User: What am I looking at, and how does the starting design sit?

The target is a Chloroflexota protein-glutamate methylesterase, possibly one domain of it: MANCSTIIIVGASTGGPQTVRSLMTRLPVLDACVLIVLHMPKYINASVRKSMSAVTPMKVELAADGMALENGLILIAPSETHMVLENNQRVRLVDGKKVNYVRPSIDITMKSVTRDGDVHVIGIVLTGMGSDGAKGISHIKDLGGATFAQDESTCVVYGMPKAAVETGKVDFILPPEEIADKVAEMIGNMRDSQADPGIQGNGSPSAVKLK

The starting minibinder is: GFLTVEEAERLKEEFAREEGLSEYQKKILAIRFREFVDLKDPNHSGKVSKREFFELLKDFRDIKDYIDANQ

In silico complex, binder last:
Amino acid sequence: MANCSTIIIVGASTGGPQTVRSLMTRLPVLDACVLIVLHMPKYINASVRKSMSAVTPMKVELAADGMALENGLILIAPSETHMVLENNQRVRLVDGKKVNYVRPSIDITMKSVTRDGDVHVIGIVLTGMGSDGAKGISHIKDLGGATFAQDESTCVVYGMPKAAVETGKVDFILPPEEIADKVAEMIGNMRDSQADPGIQGNGSPSAVKLK
Amino acid sequence: GFLTVEEAERLKEEFAREEGLSEYQKKILAIRFREFVDLKDPNHSGKVSKREFFELLKDFRDIKDYIDANQ
């Protein structure tokens, strides 16, 4: 039994805190849980939570072991541990070696998503050096999720998004504000499809006639 | 203690010189320093924690060769 409709996983590194803040500022309360993985030291992540809480209507927490995913919740991965999903329903904090020179790793979180429910998954790789997130984006795409990379012109460091794009598995390459708009649109469409099959009887585009 | 942001910036520049940082490494350090200041001095007091600032530099030293490999 899932407590959230969509899991959104956002990864960023250098330039990331401001970029993620800009992304979340543009979003309303979502029928989604947002997992944020930043390559930042421990003493920075508490400050990121505070800064983000000031600009989003969603609830922002540092992830703790065993926390359930919920719609309208943003979970920030704590430093010095990896964050994984258990059954697409809970976060677990697991010890392990650094991956791609980092802990938490974006790849570790993204690759922990499984194909075992009605939960939709969105992967987003933003500014940062290195290649963390590229394997995770490929995994999310292979599960049928939607995948995004920040476009080069808006990146502080065009490393991680470039590596993600090079997998061939990124659906949308966009500036952060356009990523936010597209994500909100996608989640709104998912809700409409689940809520009322009869909505299509009044001018629905589902019966498009080509002329 | 505390450092003023100006003192921290001077120490950052001294660190870059002492470590022999490349131009790319200096660019990344400058970005990470600004992120640090923005997050830790949100009320613009002009001061940052001395201990946390030196942890920033230590963390940077640990990853600097990775930075060059991924420019």

Advisor: The structures and binding effects here are computed, not measured. On the binder's second helix, Ile28, Ile31, Arg32 and Glu35 line the target's Thr14–Pro17 stretch, while Leu39 and Lys40 meet the target helix carrying Ile44 and Ser47. The binder's third helix runs from target Tyr43 to Tyr101, Met129 and Gly130.

User: Is binding enhanced by p.Ile31Phe/p.Arg32His/p.Lys40Arg?

Advisor: No, it is predicted to be greatly diminished. Phe31 loses contact with target Thr14, and His32 touches that threonine without arginine's hydrogen bond. Arg40 and binder Leu56 also lack the earlier backbone hydrogen bonds with target Tyr43. This candidate cannot separate the three substitutions.

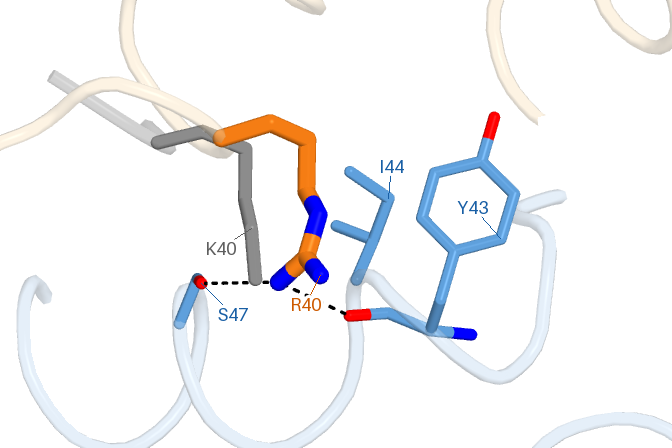
The p.Lys40Arg substitution (old side chain gray, new orange) beside target Tyr43, Ile44 and Ser47 (blue). The close-ups each come from a single predicted structure, whose polar contacts are dashed; some don't hold up in repeat predictions, and the text doesn't count them.

User: Estimate whether p.Glu35Leu/p.Leu39Ala/p.Tyr66Trp improves, impairs or maintains predicted binding.

Advisor: It is expected to impair binding severely, and no reliable placement emerges. Glu35 originally bonds to the backbone of target Gly15, Leu39 nestles among target Pro17, Ile44, Ser47 and Val48, and Tyr66 touches target Tyr101. Losing polar and hydrophobic anchors together may explain it.

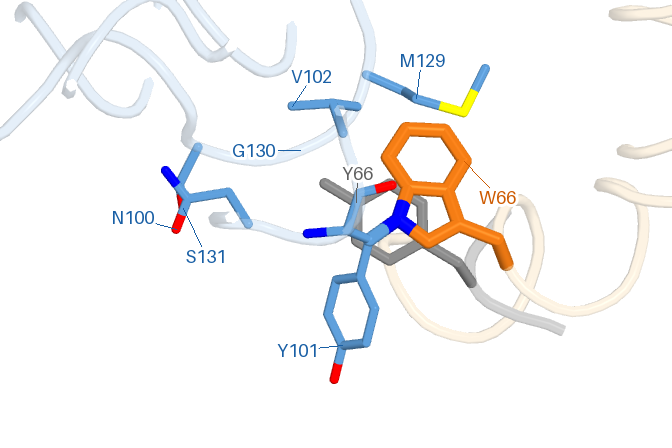
The p.Tyr66Trp substitution near target Tyr101, Met129 and Gly130.

User: Is the binder worse than the baseline after p.Leu56Thr?

Advisor: No, it is expected to bind about the same. Thr56 keeps the backbone hydrogen bond to target Tyr43 and adds another, as does binder Asp59, while binder Lys40 leaves target Ile44. Extra bonds here may merely replace bonds to water.

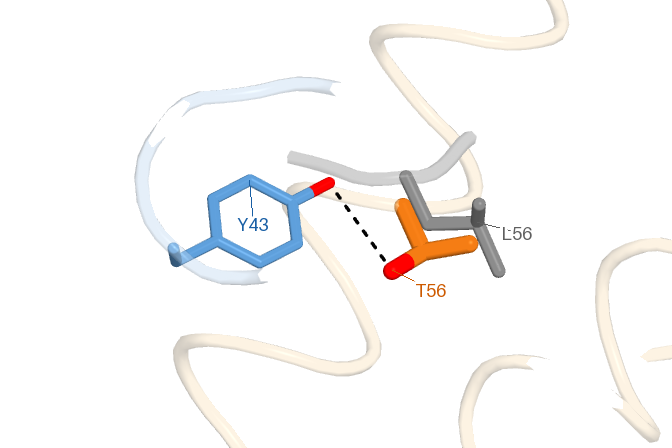
The p.Leu56Thr substitution beside target Tyr43.

User: What's the binding outcome of p.Phe36Pro?

Advisor: A predicted reduction. Pro36 still touches target Tyr43, but binder Leu39 loses target Ile44 and Ser47, and binder Lys40 loses its bond to that serine. Proline probably distorts the helix presenting them.

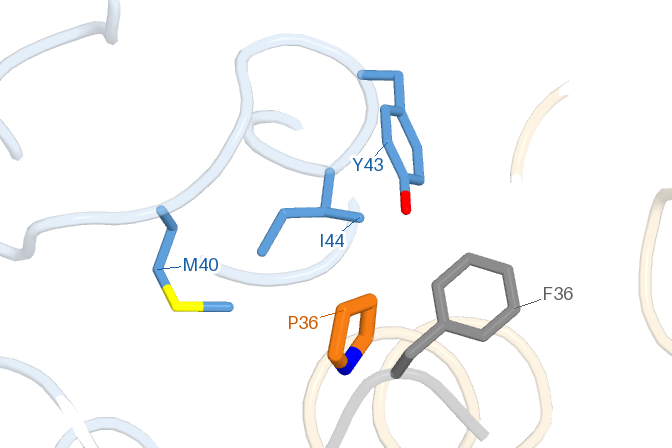
The p.Phe36Pro substitution near target Met40, Tyr43 and Ile44.

User: Does p.Glu52Arg enhance binding?

Advisor: No, modelled binding is essentially unaltered. Both side chains lie against target Tyr43, suggesting that this contact is indifferent to the sign of the charge.

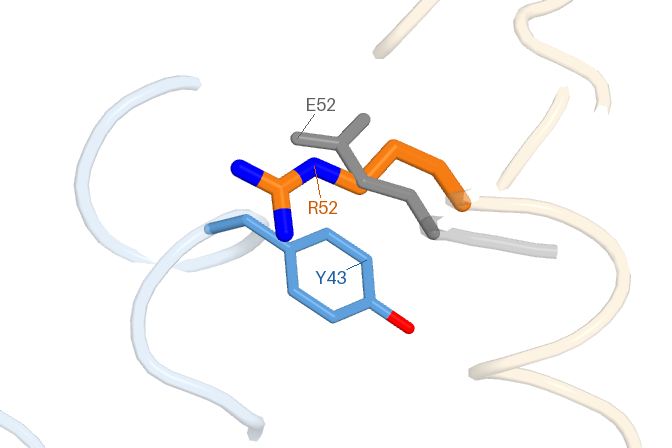
The p.Glu52Arg substitution beside target Tyr43.

User: What's your estimate for p.Ile31Trp?

Advisor: It is predicted to maintain binding. Tryptophan preserves isoleucine's contacts with target Thr14 and Val156, and binder Leu39 gains a backbone hydrogen bond to target Ser47. There seems to be room for bulk, but no reward.

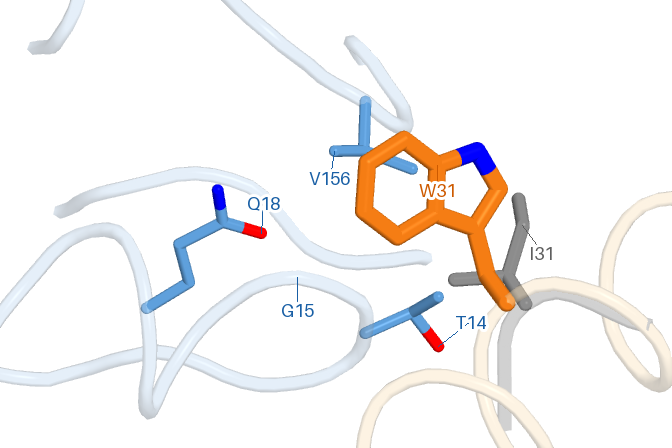
The p.Ile31Trp substitution near target Thr14 and Val156.

User: Is the binder worse after p.Lys40Arg alone?

Advisor: No, predicted binding is about the same. Arginine trades the backbone bond to target Tyr43 for packing against that residue, retaining target Ile44 and the Ser47 hydrogen bond. Either long, basic side chain appears to serve.

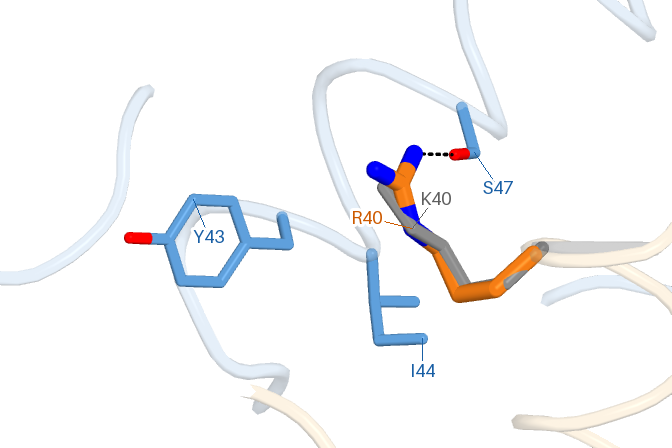
The p.Lys40Arg substitution beside target Tyr43, Ile44 and Ser47.

User: What comes of p.Arg32Ile/p.Leu39Ala/p.Lys40Asp?

Advisor: A large predicted reduction, with no dependable docking arrangement. Isoleucine cannot make Arg32's hydrogen bond to target Thr14, alanine offers less packing than Leu39, and aspartate lacks Lys40's reach toward target Ser47. Both candidates with Ala39 fare badly, though neither isolates it.

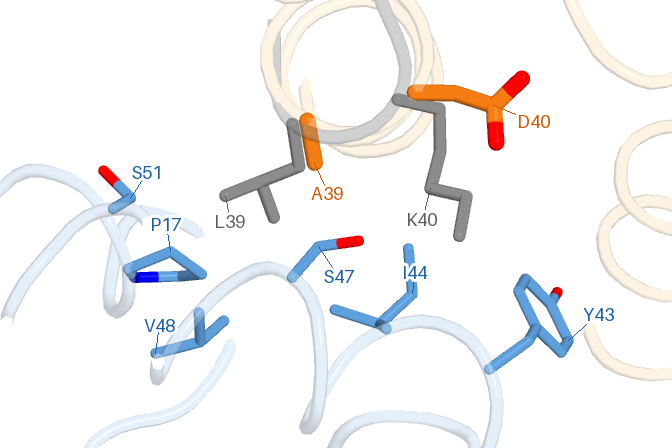
The p.Leu39Ala/p.Lys40Asp substitutions, overlaid on the earlier design's pose, near target Pro17, Ile44 and Ser47.

User: Is binding enhanced by p.Ile31Phe alone?

Advisor: No, computed binding is diminished. Phenylalanine keeps target Val156 but loses Thr14, and binder Lys40 leaves target Ile44. Since the larger tryptophan is tolerated, the missing threonine contact is a likelier cause than size.

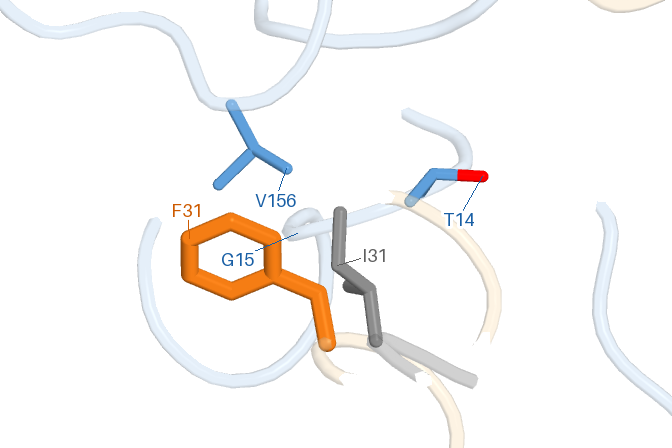
The p.Ile31Phe substitution near target Thr14, Gly15 and Val156.

User: Is p.Asn70Met expected to improve, impair or maintain binding?

Advisor: It is predicted to improve binding, and becomes the baseline. Asparagine touches only target Gly130, whereas methionine also reaches Tyr101 and Met129. A nonpolar side chain seems to suit this patch, even though binder Lys40 loses target Ile44.

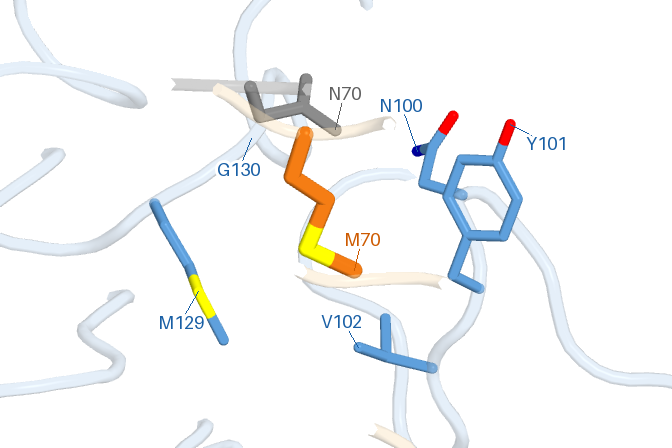
The p.Asn70Met substitution near target Tyr101, Met129 and Gly130.

User: Is the binder worse than this baseline after p.Met70Val?

Advisor: No, it is expected to bind about equally, so Met70 stays. Valine gives up target Tyr101 but holds Met129 and Gly130, while binder Lys40 picks up target Tyr43. Nonpolar contact with Met129 may therefore matter more than length.

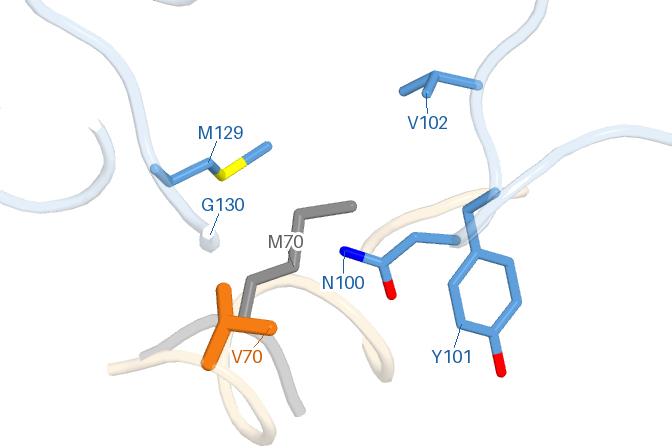
The p.Met70Val substitution near target Tyr101, Met129 and Gly130.

User: What's the outcome of p.Glu52Arg with Met70 in place?

Advisor: No meaningful predicted shift, so Glu52 stays. Arginine again takes over the contact with target Tyr43. Binder Arg32 newly touches target Met40, and binder Ala69 touches target Tyr101, without evident benefit.

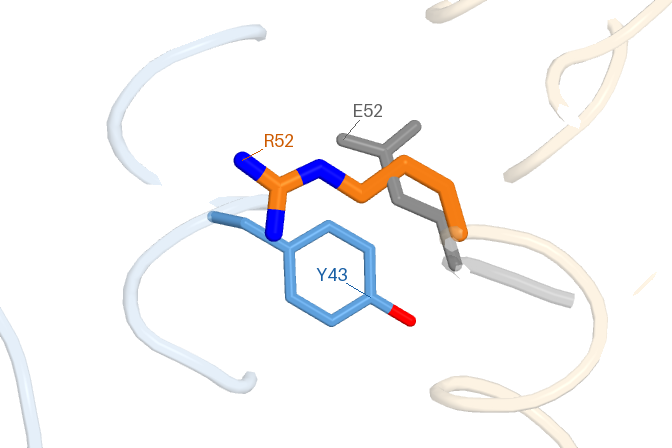
The p.Glu52Arg substitution next to target Tyr43.

User: Does p.Glu35Ser enhance binding?

Advisor: No, it is predicted to diminish it. Glutamate bonds to the target's Gly15 backbone and rests against Pro17, whereas serine makes no lasting contact. Binder Arg32 also loses a bond to target Ser13, although binder Lys40 regains target Ile44. Glycine-rich loops often expose backbone NH groups that welcome a carboxylate, which serine lacks.

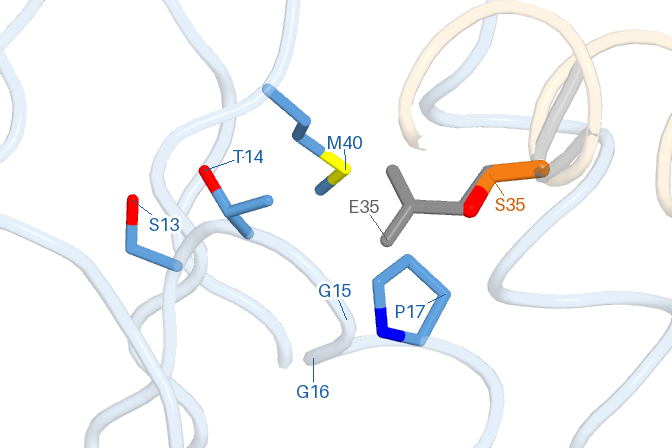
The p.Glu35Ser substitution beside the target's Ser13–Pro17 stretch.

User: How would you estimate p.Glu35Asp?

Advisor: It is expected to improve binding, and is carried forward. Aspartate retains the bond to target Gly15 and the Pro17 contact, and now packs against Gly15 too. Binder Asp38 gains a salt bridge with target Arg21, perhaps because the shorter acid lets the helix settle closer. Binder Arg32 and Lys40 change just as with serine, so they hardly explain the difference.

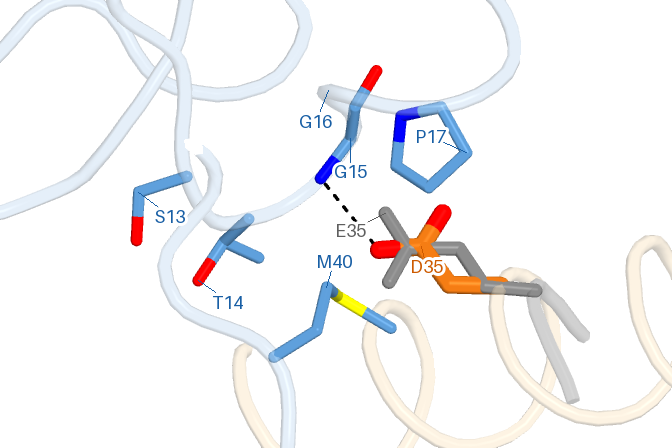
The p.Glu35Asp substitution beside target Gly15, Gly16 and Pro17.

User: Is the binder worse after p.Glu52Asp/p.Phe54Arg/p.Leu56Phe?

Advisor: No, it is predicted to bind better, and all three enter the baseline. Asp52 and Phe56 only graze target Tyr43, giving up the earlier packing and backbone bond, and position 54 has no persistent target contact before or after. Binder Leu39, Lys40 and Asp59 gain contacts with target Ile44, Tyr43 and Pro41, respectively. The binder may seat differently, but no single substitution can be credited.

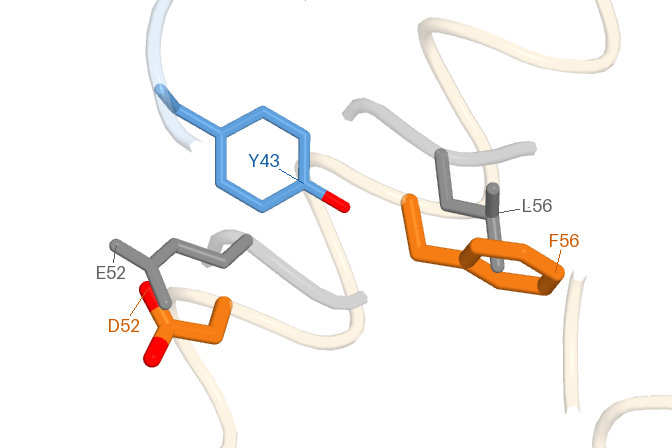
The p.Glu52Asp/p.Leu56Phe substitutions near target Tyr43.

User: What's the binding outcome of p.Leu39Tyr?

Advisor: A large predicted reduction, so Leu39 stays. Tyrosine keeps leucine's partners, target Pro17, Ile44, Ser47 and Val48, and adds Met40 and Ser51. The contacts alone don't explain the drop; the ring may crowd the pocket or bury its hydroxyl unpaired.

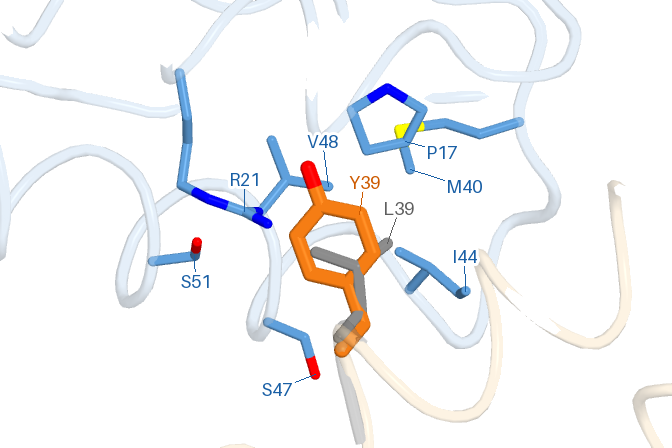
The p.Leu39Tyr substitution among target Pro17, Met40, Ile44, Ser47, Val48 and Ser51.

User: Which design is best overall?

Advisor: The one carrying p.Glu35Asp/p.Glu52Asp/p.Phe54Arg/p.Leu56Phe/p.Asn70Met, predicted to bind far better than the start, with a confidently modelled interface.

Its sequence is: GFLTVEEAERLKEEFAREEGLSEYQKKILAIRFRDFVDLKDPNHSGKVSKRDFREFLKDFRDIKDYIDAMQ

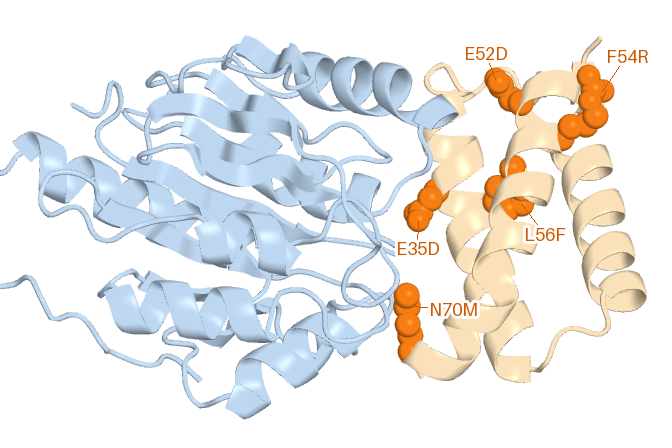
The whole final complex, with the target pale blue, the binder pale orange and side chains differing from the start as orange spheres.

User: What does this target want from a binder?

Advisor: The predictions favor a short acid at binder position 35 against the target's Gly15 backbone, and leucine at 39 among target Pro17, Ile44 and Val48. Around these they favor a long, basic residue at 40 reaching target Ser47, a hydrophobic residue at 31 touching both target Thr14 and Val156, and methionine or valine at 70 against target Met129. The best model also pairs binder Arg32 with target Thr14 and binder Asp38 with target Arg21, though neither is tested alone. Binder positions 52 and 56, beside target Tyr43, appear more forgiving.

The predictions disfavor phenylalanine at binder position 31, serine at 35, proline at 36 and tyrosine at 39, as well as combinations that strip several anchors at once.